Interviewer: The starting design is a 91-residue minibinder against an XRE family transcriptional regulator from Parabacteroides.

Target: MTTNLPPKNCRSWDDVQDELFGPKGTPQRDQLEKESEMFRISERLKLARKDAGLTQQELAEKVGLKRSDLSLIENGKMNISIDTLFDLFRAVGKQISFTIM

Starting binder: SKEELNVFDELQSKFIEILGDKETFEAIFDENGKIKDRLLLYLLFSNLVKSKGNSPTVGIVAYLMYKKLMASNSFEEVKENLEEVREILEQ

Predicted structure:
Amino acid sequence: MTTNLPPKNCRSWDDVQDELFGPKGTPQRDQLEKESEMFRISERLKLARKDAGLTQQELAEKVGLKRSDLSLIENGKMNISIDTLFDLFRAVGKQISFTIM
Amino acid sequence: SKEELNVFDELQSKFIEILGDKETFEAIFDENGKIKDRLLLYLLFSNLVKSKGNSPTVGIVAYLMYKKLMASNSFEEVKENLEEVREILEQ
Repeated sequence: MTTNLPPKNCRSWDDVQDELFGPKGTPQRDQLEKESEMFRISERLKLARKDAGLTQQELAEKVGLKRSDLSLIENGKMNISIDTLFDLFRAVGKQISFTIM
Repeated sequence: SKEELNVFDELQSKFIEILGDKETFEAIFDENGKIKDRLLLYLLFSNLVKSKGNSPTVGIVAYLMYKKLMASNSFEEVKENLEEVREILEQ
């Protein structure tokens, strides 16, 4: 009955992730963190496209991509060049910049 | 607790709303509603949880929801299994 509770030392989502996937610095956890970061950028693009009132087909046409490729991009499934990333965000009326920390 | 139930209700409602988006649904589920991309399902969930913060209440609720998500094989099971978290929290 008590197996539904998190381990005693899991006090935040960060603690839960350490328990489930291992601590940062291990190969599995580092890959998941990379995928999480790529997903966040892709999700921001999807939201910006919807805010601009564009379908995937309409945005893909504006930047010269197949709709199917845009779908992969928006779900974090396709590596794209920095140029393509800037073109996509510009096409939906956004400017992006990078912060290196 | 009431605090846990409130967090759960917000996360569940928003998560199901996100999964109901046609483009998102088609990326995660096949034509029969079976999960075809567990990583993307997890990333959507994890990103949503991160937006709610790092409190112990969020941690407890997210852990329970995660366990139910990993036991699910379809969109209908996701909805059914997540509702079981409410039952756990009401005890």

How does it sit?

Designer: Binder helices 3 and 4 cover the target's W13, L20, F21, L32 and F39. Nearby, binder D21, E23 and D37 form salt bridges with target lysines and an arginine. Every structure and outcome here is computed, with no experimental confirmation.

Interviewer: With Y42S+N47Y+L64S+K67S, would the binder hold the target more firmly?

Designer: No, less firmly, the prediction says. Binder Y42 lies against target W13, F21 and L32 and hydrogen-bonds to Q17, and serine keeps none of that. S64 also loses target N4. The new Y47 reaches beyond target F39 to R40 and E43, but apparently cannot compensate.

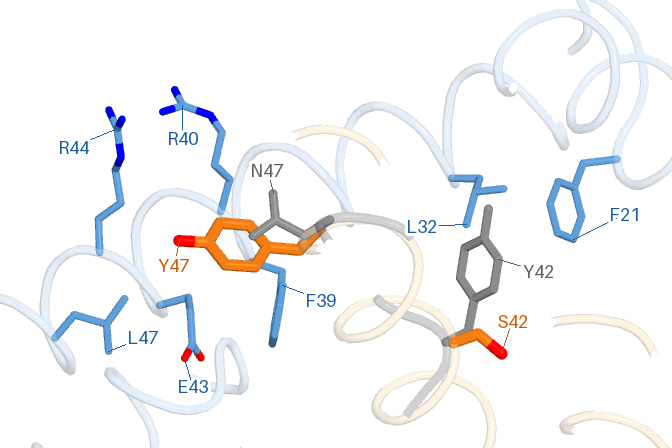
N47Y and Y42S near target F21, L32, F39, R40 and E43, with old side chains gray, new ones orange and target residues blue. The close-ups each come from a single predicted structure, whose polar contacts are dashed; the text goes by what most predictions agree on, which may be fewer bonds.

Interviewer: Tell me what S46D+K50R+K52F does to affinity.

Designer: It raises predicted affinity, so this becomes the parent sequence. D46 keeps serine's hydrogen bond to target W13 and adds one to S36. R50 forms a salt bridge with target E33 that the lysine lacked, despite having target R40 nearby. F52 makes no lasting contact. The polar additions are plausible causes, though neither is tested alone.

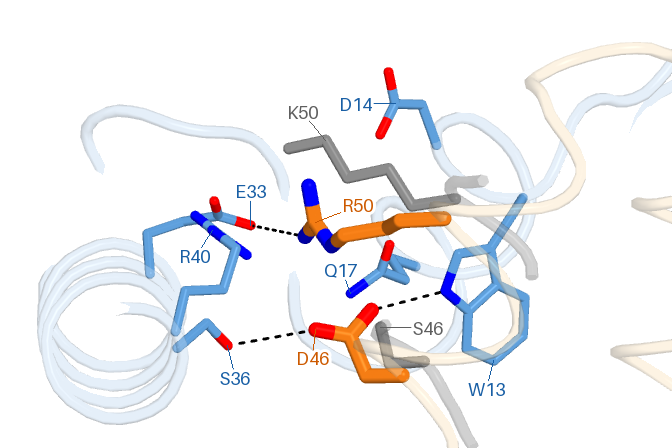
K50R and S46D among target W13, E33, S36 and R40.

Interviewer: Is L39D+L43F+D46F+N47V expected to keep, gain or lose binding?

Designer: It is likely to lose a great deal. Both new phenylalanines reach target F21 and L32, but the hydrogen bonds of binder D46 vanish. The pose shifts, breaking the salt bridges from binder D21 to target K50 and binder E23 to target R49. The added bulk may push the binder out of register.

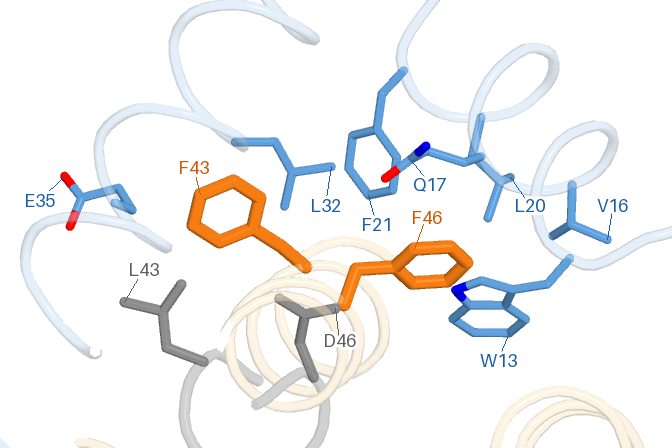
D46F and L43F beside target W13, F21, L32 and E35.

Interviewer: Would D37E+L40M+L43G+Y66L give a firmer hold?

Designer: No, a far weaker one is predicted. G43 has no side chain to fill the space by target E35, S36 and F39, and E37 drops the salt bridge to target K77. Binder D21 and E23 again lose their bridges to target K50 and R49. L66 still meets target W13, L20 and F21, so the damage may lie elsewhere.

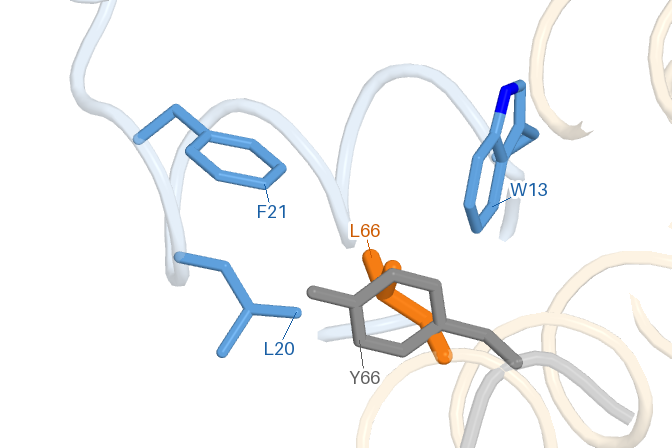
Y66L against target W13, L20 and F21.

Interviewer: What does L43M+R50Q+N54Y+S55A do to affinity?

Designer: It lowers the modelled affinity. M43 keeps leucine's partners, and Y54 gains contact with target D14. The clearest loss is at binder position 50, where neutral glutamine cannot keep the salt bridge to target E33, although the other substitutions may contribute.

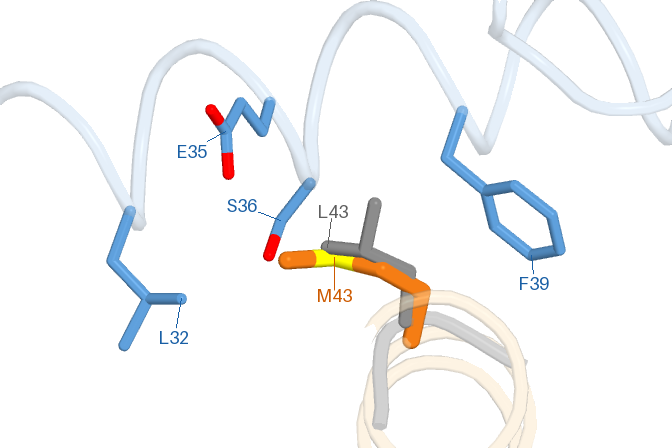
L43M beside target E35, S36 and F39.

Interviewer: Should E23Q+L43I+N54H+S55Q keep, gain or lose binding?

Designer: It is expected to lose heavily. Q23 reduces the salt bridge with target R49 to a hydrogen bond and leaves Q56. I43 loses target S36, and binder N47 comes off target F39. H54 and Q55 only graze the surface. Removing an acid from this largely basic patch probably costs something.

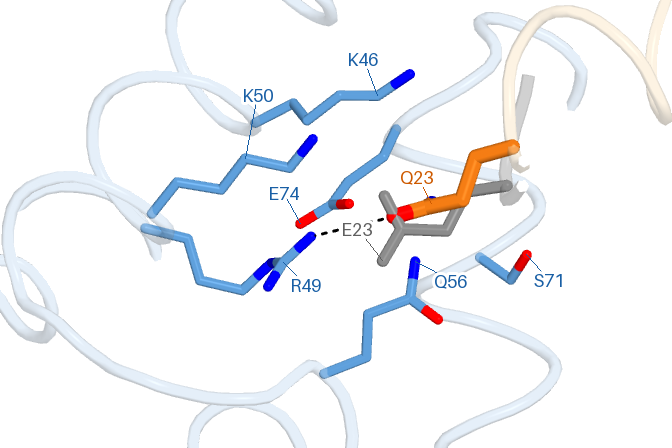
E23Q near target K46, R49, K50 and Q56.

Interviewer: Would Y42T alone hold on more firmly?

Designer: No, far less firmly in the model, and this time the substitution is isolated. Threonine loses the packing on target W13, F21 and L32 and the hydrogen bond to Q17. Binder D46 picks up Q17, yet that is no rescue. The site seems to need tyrosine's reach and broad ring.

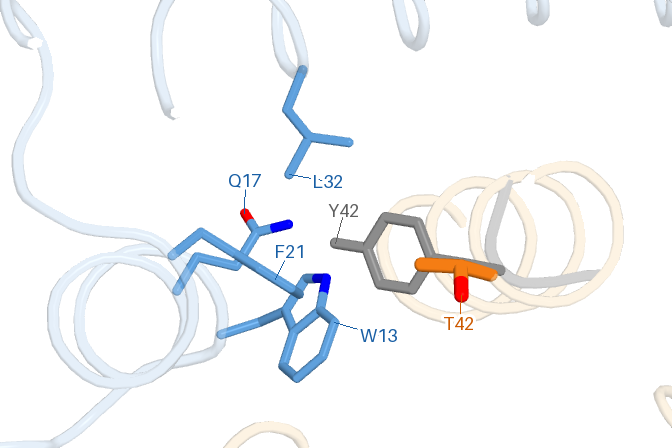
Y42T facing target W13, Q17, F21 and L32.

Interviewer: Tell me how E4M+E23K+L43N+L44I affects affinity.

Designer: Predicted affinity falls sharply. K23 reverses the charge, giving up the bridge to target R49 and sitting near the like-charged R67. N43 hydrogen-bonds to target S36 but leaves E35, while I44 stays on F39 and M4 is off the interface. Positions 23 and 43 are both suspects, and again they change together.

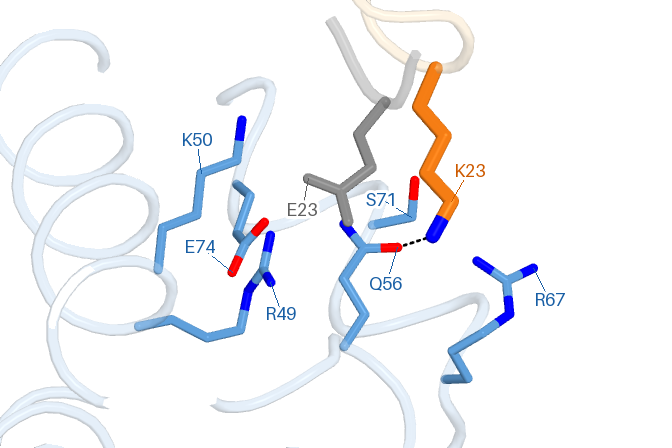
E23K near target R49, Q56 and R67.

Interviewer: Is L44Q likely to keep, gain or lose binding?

Designer: Likely to gain, by the prediction, and it becomes the parent sequence. Glutamine still rests on target F39, as leucine did, and its amide adds a hydrogen bond to E43. That seems to suit a spot where an aromatic ring borders charged surface. Binder N54 also settles against target S12 and D14.

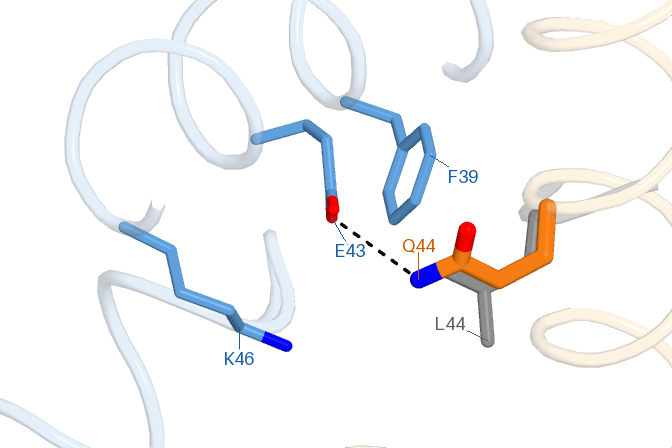
L44Q beside target F39, E43 and K46.

Interviewer: Would Y42I+Y63L+Y66E tighten the hold?

Designer: No, the computed hold is far weaker. I42 loses all of tyrosine's contacts. E66 keeps target W13 but loses L20 and F21, a greasy surface poorly suited to an acid. L63 still touches target V16. Losing Y42 could be enough, so the cost of Y66E remains uncertain.

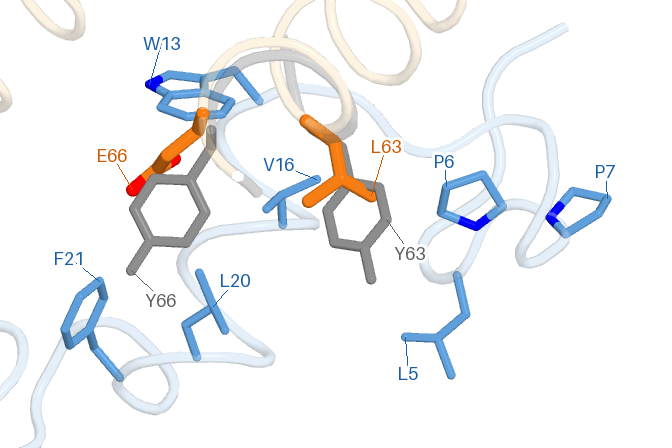
Y63L and Y66E near target W13, V16, L20 and F21.

Interviewer: What does I60E do to affinity?

Designer: It leaves predicted affinity about unchanged, so the parent sequence stays. Isoleucine has no stable contact here, whereas glutamate forms a salt bridge with target R11. That residue is in a loop, and an exposed pair may gain little over being surrounded by water.

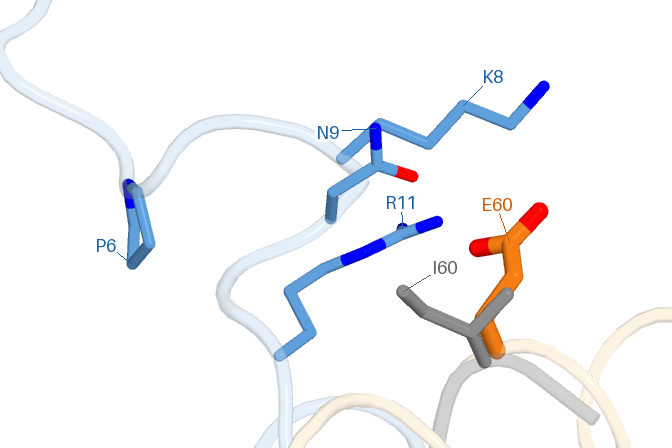
I60E near target K8, N9 and R11.

Interviewer: Is N47Y+N54Y+A71M expected to keep, gain or lose binding?

Designer: Likely to keep it, with no clear predicted advantage. Y47 adds target R40 and E43 to its contact with F39. Y54 stays against target D14 but gives up asparagine's hydrogen bonds around S12 to D14, and M71 is out of contact. Gains and losses may cancel, or each may be small.

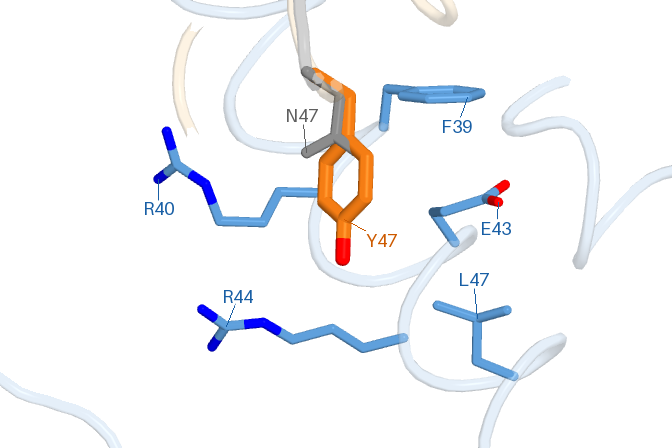
N47Y beside target F39, R40 and E43.

Interviewer: With Y42M+V49F+A62L+A71I, would the binder hold more firmly?

Designer: No, far less firmly, according to the model. Even a long, hydrophobic methionine fails to keep the contacts of binder Y42. The larger F49 and L62 still touch target W13, but binder F45 and D46 lose it, which suggests crowding around the tryptophan.

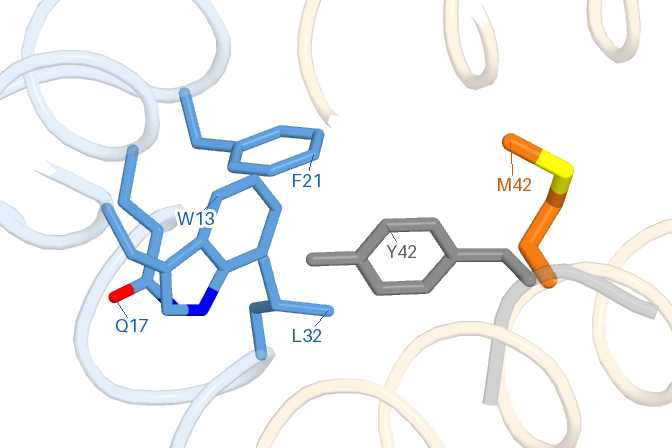
Y42M facing target W13, Q17, F21 and L32.

Interviewer: Tell me what R50K+P56A+I88E does to affinity.

Designer: The predicted affinity stays about level, and nothing is carried forward. K50 keeps the bridge to target E33 and touches W13, so either positive side chain appears workable in this setting. A56 gains target C10, while E88 loses target T3.

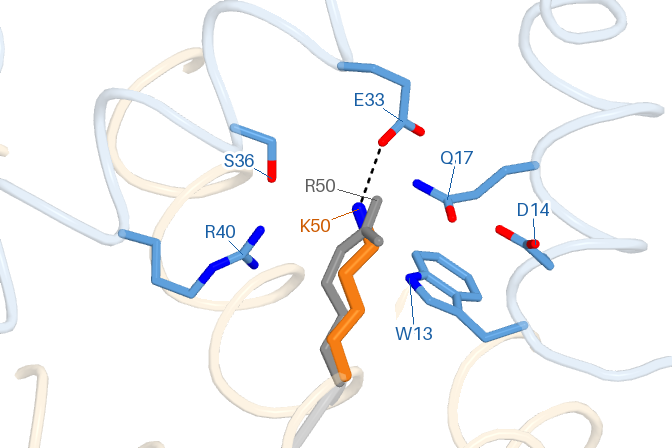
R50K near target W13, E33 and R40.

Interviewer: Should Y63W keep, gain or lose binding?

Designer: It is predicted to keep about the same binding. The larger ring retains target V16 and extends to L5 and P6, while binder N54 loses some contact with target S12 and D14. Extra coverage near the target's N-terminus brings no net benefit here.

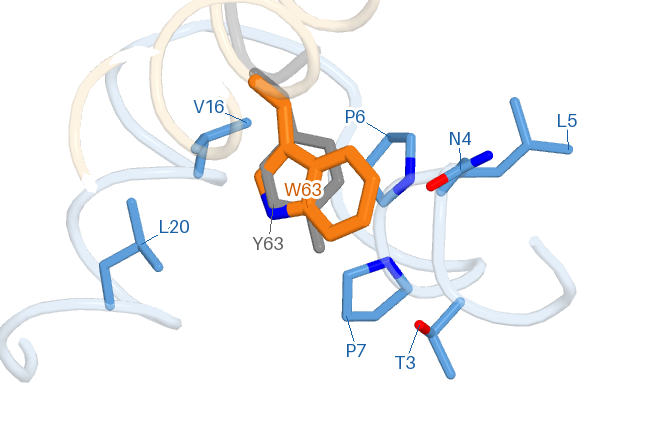
Y63W near target L5, P6 and V16.

Interviewer: Would F45D+P56S+A62G hold the target more firmly?

Designer: No, the prediction is far worse, and too uncertain about placement for any new contacts to be trusted. In the parent sequence, binder F45 and A62 both lie against target W13. An acid and a glycine could strip away that nonpolar support or destabilize the binder's helices.

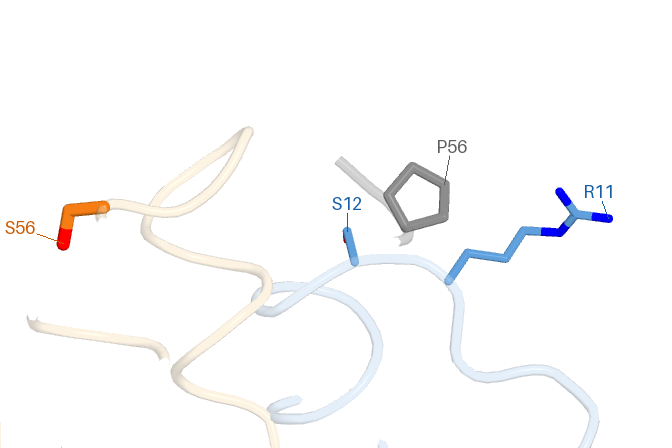
P56S near target R11 and S12, with the variant laid onto the earlier design's pose.

Interviewer: What does F25Y+L39K+P56A+I60E do to affinity?

Designer: It raises modelled affinity and becomes the parent sequence. K39 forms a salt bridge with target E35, which leucine only brushed. A56 meets target C10, E60 merely grazes the loop around R11, and Y25 has no lasting contact. Since P56A and I60E each appear in neutral variants, L39K is a plausible contributor, but it is never isolated.

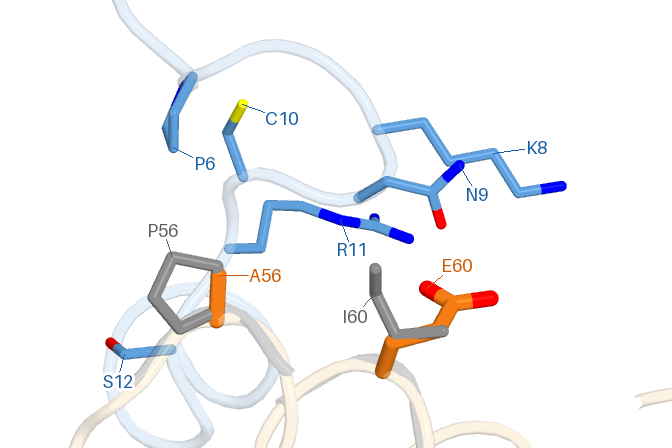
P56A and I60E along the target's K8, N9, C10, R11 and S12.

Interviewer: Which design comes out best overall?

Designer: That last variant, predicted to bind far better than the start, with a confidently modelled interface. It carries F25Y+L39K+L44Q+S46D+K50R+K52F+P56A+I60E.

Final binder: SKEELNVFDELQSKFIEILGDKETYEAIFDENGKIKDRKLLYLQFDNLVRSFGNSATVGEVAYLMYKKLMASNSFEEVKENLEEVREILEQ

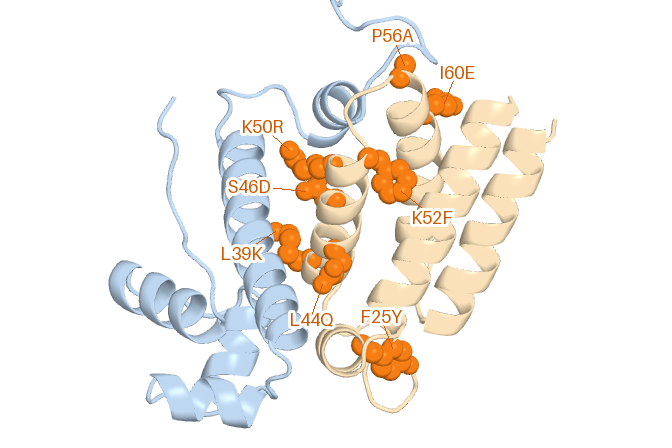
The whole final complex, with the target pale blue, the binder pale orange and side chains that differ from the start as orange spheres.

Interviewer: So what does this target want from a binder?

Designer: The predictions favor a close nonpolar fit around target W13, L20, F21 and L32. Binder Y42 has the strongest evidence, since every variant replacing it does worse. F45, V49, A62 and Y66 complete that surface, and L40 and L43 cover target F39. Leucine is the safest choice at 43, though its replacements always come with other substitutions.

Around that core, they favor matched polar partners: binder Q44 for target E43, D46 for target W13 and S36, and positive side chains at 39 and 50 for target E35 and E33. Acids at binder 21, 23 and 37 suit target K50, R49 and K77. Of the polar substitutions carried forward, only L44Q shows a gain on its own.

They argue against replacing Y42, crowding or stripping the surface around target W13, and removing the negative charge at binder 23. Extra contacts from binder positions 60 and 63 to the target's N-terminal stretch bring little predicted benefit by themselves.